# A minibinder for a Listeriaceae integron-associated protein

The starting design is a 64-residue minibinder that lays its second helix across helices, strands and loops of its target, an integron-associated effector binding protein domain-containing protein from Listeriaceae.

Target: MAFEIVELKKETFTGNKVEIPEFDPQKGFGPMSEIKAAAYTNFATNEKDYVGINASLDGLQYYIVASVNSESGDTTFDIPEGKYAKFVTSETDRPALDGFIGASYGEVSQSDTVGIAGSFNLEDLREVDFTLYIPVVSK

Starting binder: RRRRRDDDDDDDDDDLRGLTWALYYLIGYLKEQIEDTDDPEEREALRRRLERYTRILERARRRR

Co-folded model of the target and the binder:
């Protein structure tokens, strides 16, 4: 299936992170989905202007709930300018969203034109539908 | 057709720590595809991909 490639400008987000435990194949995405849902509830306090960022930092995996409008939090994360694979879904259930992200990586991994890049992906929660941005490089 | 040649021990192209989220999601995706696939040959091919990505992720974790 085809997916859209977009160029994003650099954005800086400030907020809070939680560590995601190492993937356990027997449990699948469930433990991560629970942690992410709780993190969003706890950290996105005022407006629907927050994003989720799945990032690898210092060898650990984190979910960052952050905003361009926040000046406080334990983490600042810069989304670099560059090319991203864009995926959109109307799913709202956290486990379904993580399954959607998995399928999205499946599609990019089979592309003849781009490869997966970067140490993160962006869950843009500010829009009506959930939008995922996966950084890519041209082949 | 061979498996991806440049993935078999590809330390030069990637920061292994930086790819852990991709591997995390790909592994979970492959597990679901294996459960949903009825063709034994396709299922076995998916299991081999899953095993390879799992080894890559384990190597990334061992690097601190």
């Amino acid at each position: 299936m085809a997916f859209e490639i977009v160029e994003l400008k650099k954005e800086t987000f400030t907020g809070n992170k939680v560590e995601i435990p190492e993937f356990d194949p027997q449990k699948g995405f469930g433990p991560m989905s629970e942690i992410k849902a709780a993190a969003y509830t706890n950290f996105a306090t005022n407006e629907k202007d927050y994003v989720g960022i799945n990032a690898s930092l210092d060898g650990l995996q984190y979910y960052i709930v952050a905003s361009v409008n926040s000046e406080s939090g334990d983490t600042t994360f810069d989304i670099p300018e560059g090319k991203y694979a864009k995926f959109v879904t109307s799913e709202t259930d956290r486990p379904a969203l993580d399954g959607f992200i998995g399928a999205s990586y499946g599609e990019v991994s089979q592309s003849d034109t781009v490869g997966i890049a970067g140490s993160f992906n962006l869950e843009d929660l500010r829009e009506v539908d959930f939008t995922l941005y996966i950084p890519v490089v041209s082949k | 057709r061979r498996r991806r040649r440049d993935d078999d021990d590809d330390d030069d192209d990637d920061d292994l720590r930086g790819l852990t989220w991709a591997l995390y999601y790909l592994i979970g995706y492959l597990k679901e595809q294996i459960e949903d696939t009825d063709d034994p040959e396709e299922r076995e091919a998916l299991r081999r991909r899953l095993e390879r990505y799992t080894r890559i992720l384990e190597r990334a974790r061992r690097r601190r």

The binder's Trp21, Tyr24 and Tyr25 gather around target Met32, while Arg61, on its third helix, forms a salt bridge with target Glu22. All structures here are modelled, and all effects on binding are computed from them rather than measured.

## The second helix and its leading loop

Problem 1: Do threonine 20 to glutamine, alanine 22 to phenylalanine and arginine 61 to asparagine make the binder a weaker or stronger partner?

Solution: Weaker, by prediction, so the starting design stays. The original residues meet target Gln61, Tyr105, Ile116 and Glu22. The variant cannot be placed reliably, leaving the cause unresolved.

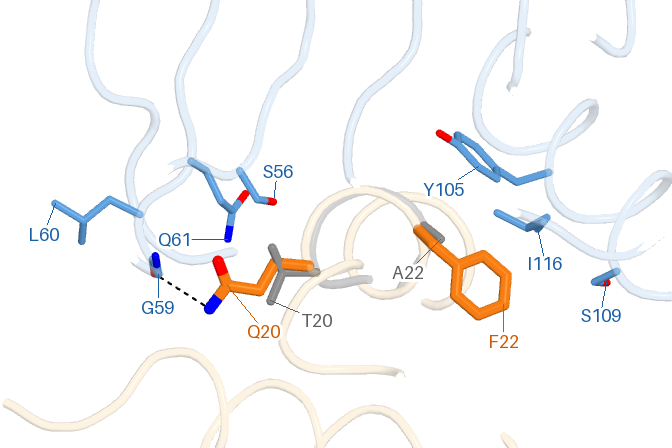
Threonine 20 to glutamine and alanine 22 to phenylalanine, with old side chains gray, new ones orange and target residues, including Gln61 and Tyr105, blue. Dashes in these pictures mark polar contacts in a single prediction; the text follows the consensus of the predictions, so the two can differ.

Problem 2: Are leucine 19 to lysine and lysine 31 to isoleucine expected to increase affinity?

Solution: Yes, an increase is expected, and both are kept. In the loop, Leu19 only grazes target Gly118, whereas Lys19 hydrogen-bonds to the backbone of target Ile116. Ile31 gives up a hydrogen bond to target Pro25 but rests against its ring and that of target Phe23. Either change could be responsible.

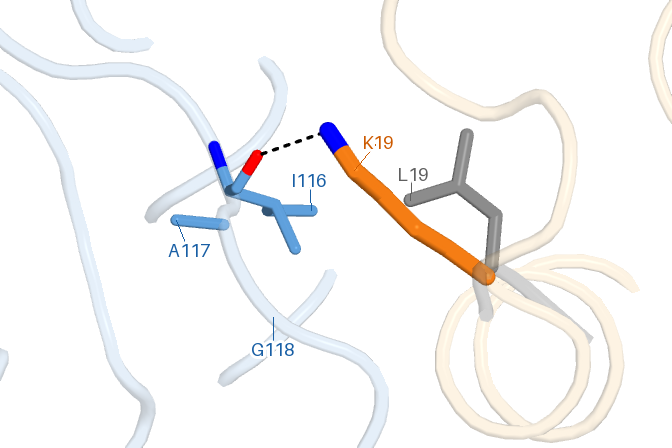
Leucine 19 to lysine, beside target Ile116, Ala117 and Gly118.

Problem 3: How would alanine 22 to serine, tyrosine 25 to valine and leucine 26 to serine change the interaction?

Solution: They are predicted to weaken it greatly and are dropped. No dependable arrangement emerges. All three original residues lean on target Tyr105, so losing nonpolar cover there may matter.

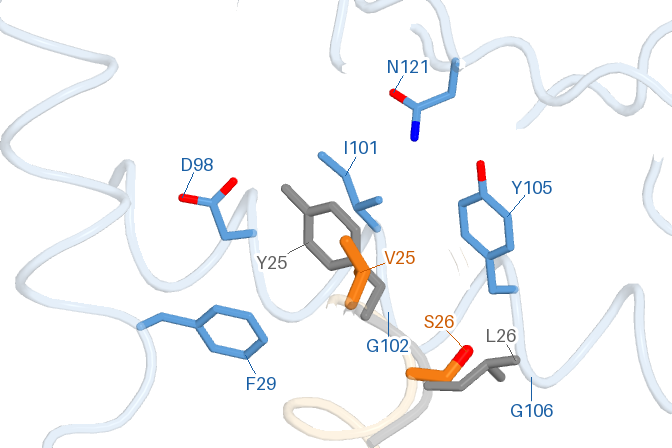
Tyrosine 25 to valine and leucine 26 to serine, with target Phe29, Asp98 and Tyr105.

Problem 4: Is lysine 19 to asparagine likely to hurt the interaction?

Solution: No, it is predicted to help, and Asn19 is kept. Its hydrogen bond moves along the target backbone from Ile116 to Gly118, and binder Thr20 gains one to target Gln61. A short amide may suit this loop better than a long, flexible lysine, despite some packing lost elsewhere.

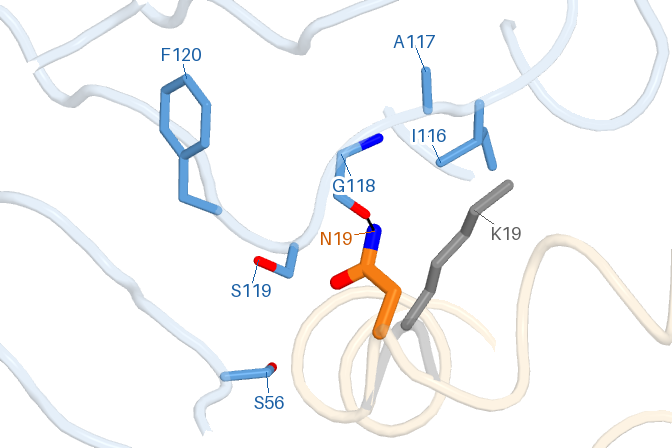
Lysine 19 to asparagine, near target Ile116, Gly118 and Ser119.

Problem 5: Rate threonine 20 to asparagine with tyrosine 25 to tryptophan: helps, hurts or neutral?

Solution: Hurts badly, as modelled; neither is kept. Asn20 loses threonine's hydrogen bonds to target Ser56 and Gln61. Trp25 retains most of tyrosine's packing but not its hydrogen bonds to target Lys36 and Asp98. Both polar losses plausibly contribute.

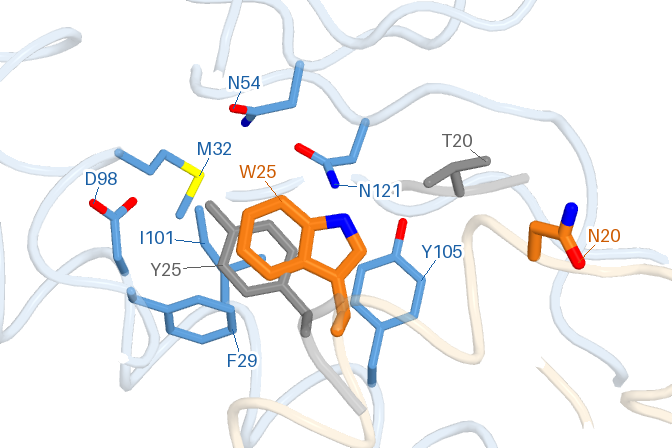
Tyrosine 25 to tryptophan and threonine 20 to asparagine, with target Met32, Asp98 and Tyr105.

Problem 6: Do tyrosine 25 to leucine, leucine 26 to phenylalanine and tyrosine 53 to lysine make a weaker or stronger partner?

Solution: Far weaker, the prediction suggests, so all are discarded. The variant has no trustworthy placement. Tyr53 only brushes target Ser109, making the extensively engaged Tyr25 a likelier loss, though this step cannot separate the changes.

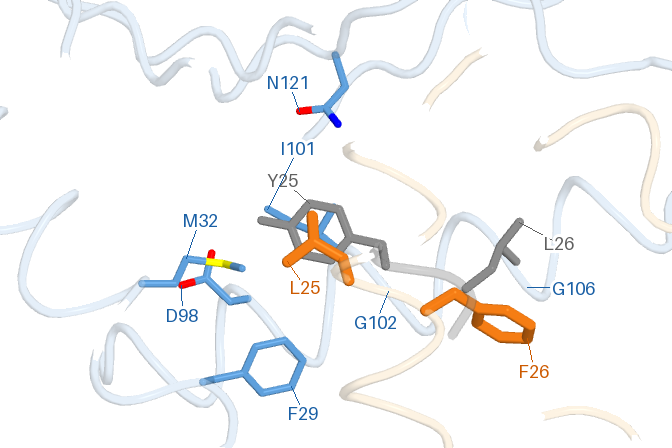
Tyrosine 25 to leucine and leucine 26 to phenylalanine, with target Phe29, Ile101 and Gly106.

## The third helix and the central contacts

Problem 7: Are glutamate 32 to arginine, glutamate 42 to arginine and arginine 61 to tyrosine expected to increase affinity?

Solution: Yes, an increase is expected, and all three join the best design so far. Tyr61 gives up the salt bridge but still lies against target Glu22, adding hydrogen bonds to target Gln61 and the backbone of target Phe23. Neither new arginine holds a steady contact, although their charge could favor this acidic target, so the credit remains uncertain.

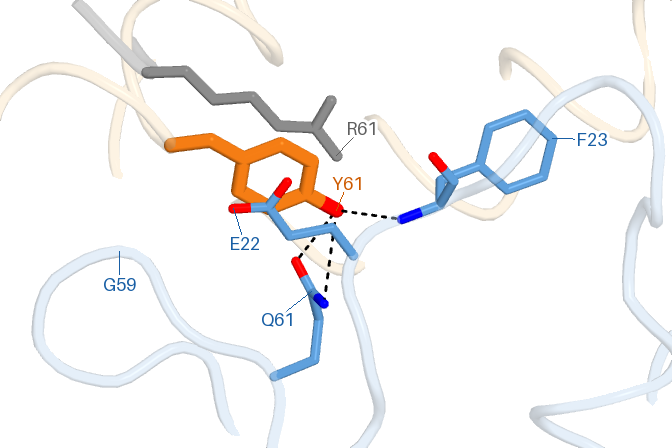
Arginine 61 to tyrosine, among target Glu22, Phe23 and Gln61.

Problem 8: How would glycine 18 to alanine and alanine 22 to leucine change the interaction?

Solution: They would weaken it sharply, by prediction, and are set aside. Gly18 skims target Ser56 and Ser119, and Ala22 sits against target Tyr105. Larger residues may crowd these spots, but there is no reliable model to confirm it.

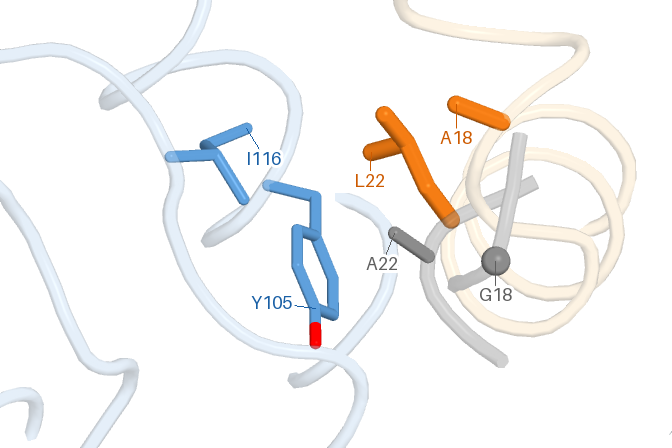
Alanine 22 to leucine and glycine 18 to alanine, with target Tyr105 and Ile116.

Problem 9: Is tryptophan 21 to histidine likely to hurt the interaction?

Solution: Yes, a large loss is predicted, so Trp21 stays. Tryptophan nestles among target Ile20, Met32 and Asn54 and hydrogen-bonds to the target backbone at Ala55 and Tyr62. Histidine instead meets target Tyr105, Ser119 and Phe120. Its smaller ring probably cannot fill the original pocket.

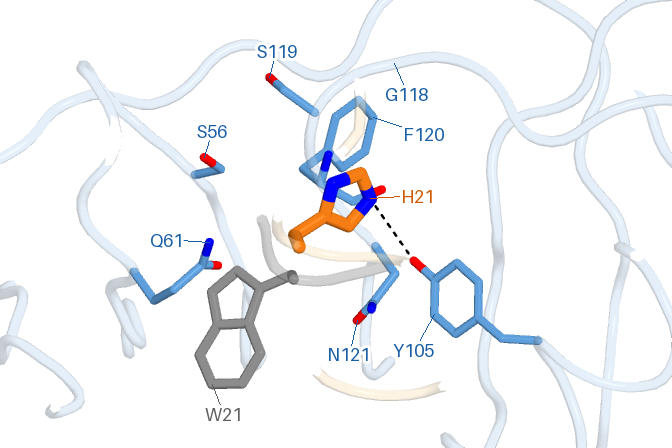
Tryptophan 21 to histidine, with target Tyr105, Ser119 and Phe120.

Problem 10: Rate isoleucine 31 to leucine: helps, hurts or neutral?

Solution: About neutral, as computed, and Ile31 remains. Both isomers cover target Phe23 and Pro25, suggesting that this nonpolar patch accepts either branching pattern.

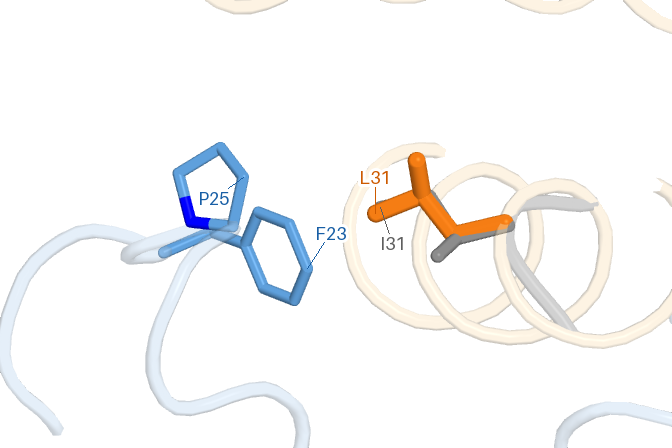
Isoleucine 31 to leucine, beside target Phe23 and Pro25.

## The chain ends and the aromatic side chains

Problem 11: Do threonine 20 to alanine, leucine 26 to histidine and arginine 64 to tyrosine make a weaker or stronger partner?

Solution: Much weaker, by prediction; none carries forward, and the variant's position is uncertain. Alanine lacks threonine's hydroxyl for bonding to target Ser56 and Gln61. The other changes may disturb Leu26's contact with target Tyr105 and Arg64's with target Gly59 and Leu60.

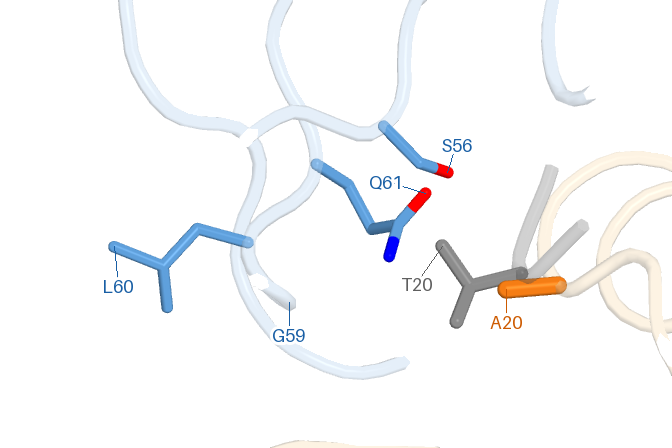
Threonine 20 to alanine, near target Ser56, Leu60 and Gln61.

Problem 12: Is arginine 4 to lysine expected to increase affinity?

Solution: No; little change is expected, and Arg4 stays. Neither residue steadily touches the target, and the positive charge is preserved.

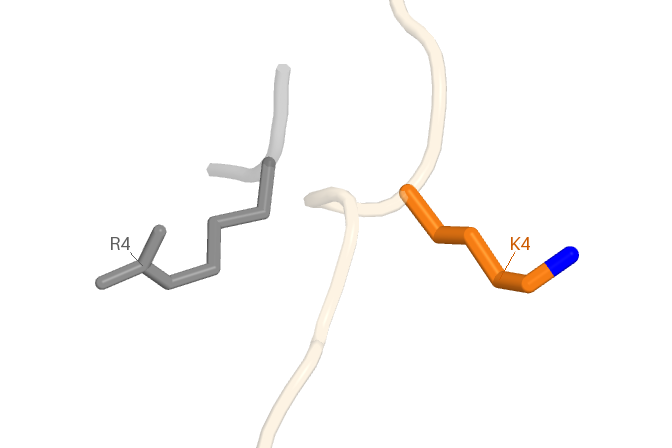
Arginine 4 to lysine, with the old binder overlaid on the new pose and no target residue near enough to draw.

Problem 13: How would tryptophan 21 to serine change the interaction?

Solution: It would greatly weaken the modelled interaction and is not kept. Serine hydrogen-bonds to target Ser56 and Gln61 but supplies none of tryptophan's packing. As with histidine, new polar contacts apparently cannot replace the large ring.

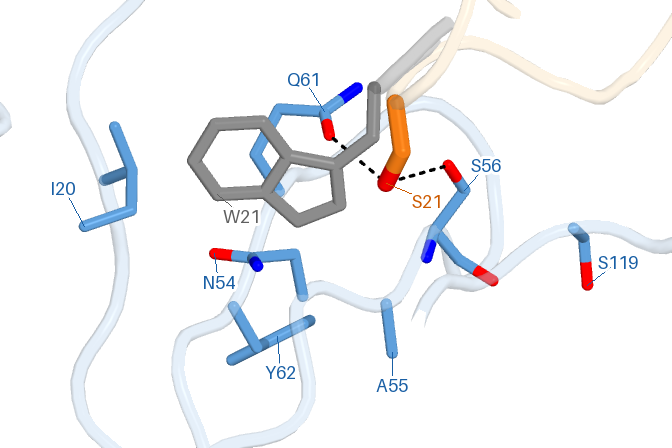
Tryptophan 21 to serine, with target Ile20, Ser56 and Gln61.

Problem 14: Is arginine 3 to alanine likely to hurt the interaction?

Solution: No, predicted binding stays about the same, and Arg3 is retained. This terminal position has no lasting target contact with either side chain.

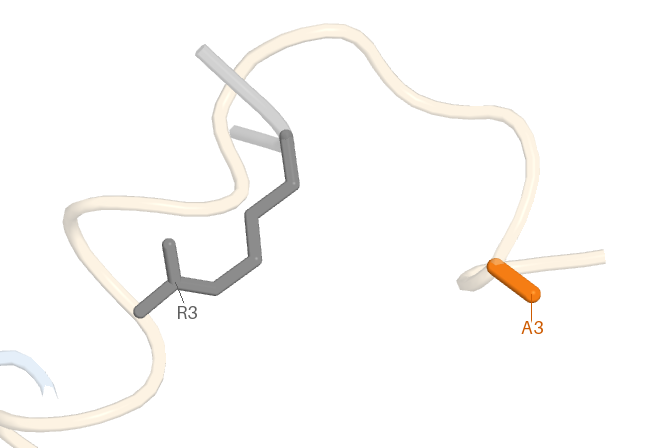
Arginine 3 to alanine, with the old binder superimposed on the new pose and no target residue within drawing range.

Problem 15: Rate arginine 4 to serine with tyrosine 61 to phenylalanine: helps, hurts or neutral?

Solution: Hurts greatly, by prediction, so the best design so far stands. Phe61 still touches target Glu22 but loses the hydrogen bonds to target Phe23 and Gln61. Position 4 makes no steady contact either way, which points toward the missing hydroxyl without isolating it.

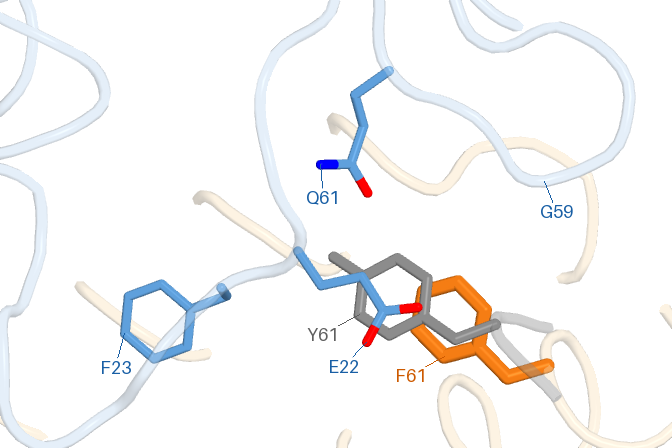
Tyrosine 61 to phenylalanine, among target Glu22, Phe23 and Gln61.

Problem 16: Do tyrosine 24 to tryptophan, tyrosine 25 to tryptophan and tyrosine 53 to glutamine make a weaker or stronger partner?

Solution: Far weaker, as modelled, and all are dropped. Trp24 loses touch with target Ile20, Trp25 lacks the hydrogen bonds to target Lys36 and Asp98, and Gln53 finds no steady partner. The binder shifts, perhaps to accommodate the bulkier rings.

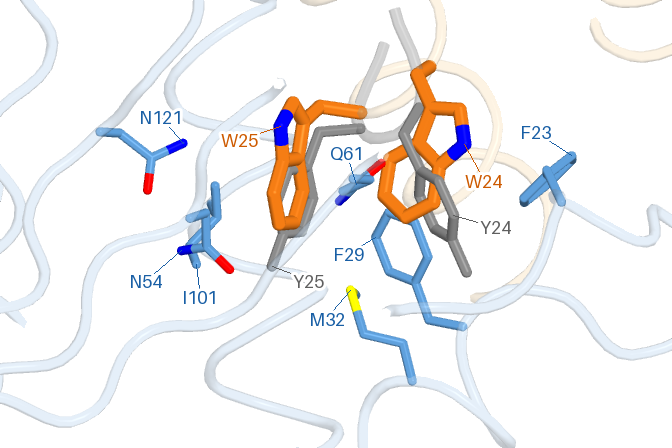
Tyrosines 24 and 25 to tryptophan, with target Phe23, Phe29 and Met32.

Problem 17: Are glycine 18 to isoleucine, threonine 20 to tyrosine and tyrosine 25 to leucine expected to increase affinity?

Solution: No; a large decrease is expected, and none is adopted. Without a credible placement, the reasons are tentative: positions 18 and 20 gain bulk near target Ser56, and leucine cannot reproduce Tyr25's hydrogen bonds.

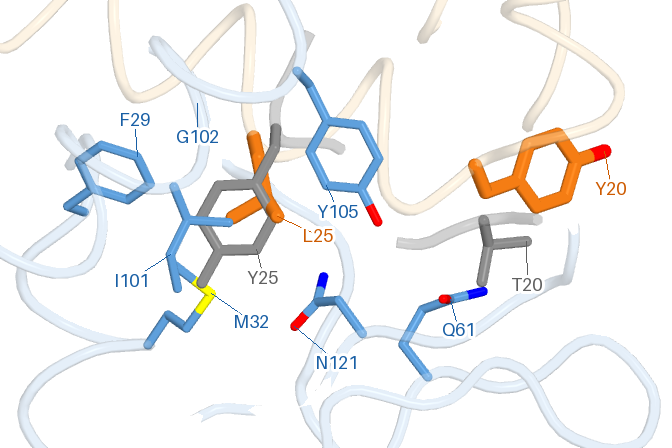
Tyrosine 25 to leucine and threonine 20 to tyrosine, with target Met32, Gln61 and Tyr105.

## The whole interface

The best design overall comes from step 7 and is predicted to bind far better than the start. It carries Asn19, Ile31, Arg32, Arg42 and Tyr61, and its interface is modelled with confidence.

Final binder: RRRRRDDDDDDDDDDLRGNTWALYYLIGYLIRQIEDTDDPERREALRRRLERYTRILERAYRRR

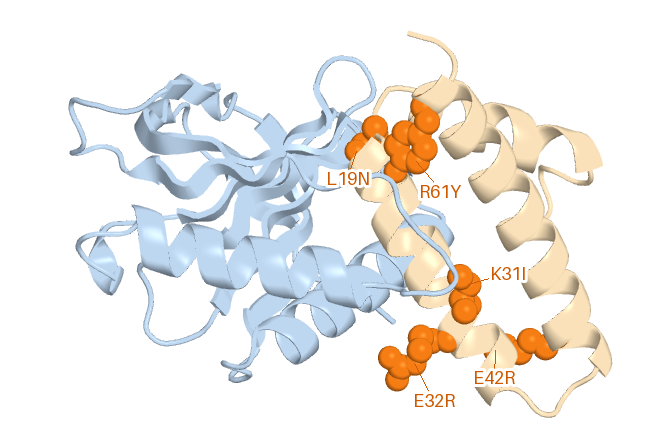
The final complex, with the target pale blue, the binder pale orange and side chains that differ from the start as orange spheres.

The predictions favor an aromatic core on the binder's second helix. The clearest requirement is Trp21, whose large ring lies against the target's strands. Beside it, Tyr24 covers nonpolar surface, and Tyr25 combines packing with hydrogen bonds to target Lys36 and Asp98.

Around that core, they favor well-placed polar groups: an amide at 19 for the backbone of target Gly118, and hydroxyls at 20 and 61 near target Gln61. Position 31 suits isoleucine or leucine.

They disfavor shrinking Trp21. On the less direct evidence of combined changes, they also disfavor replacing Thr20, Tyr25 or Leu26, enlarging Gly18, Ala22 or Tyr24, and removing the hydroxyl of Tyr61.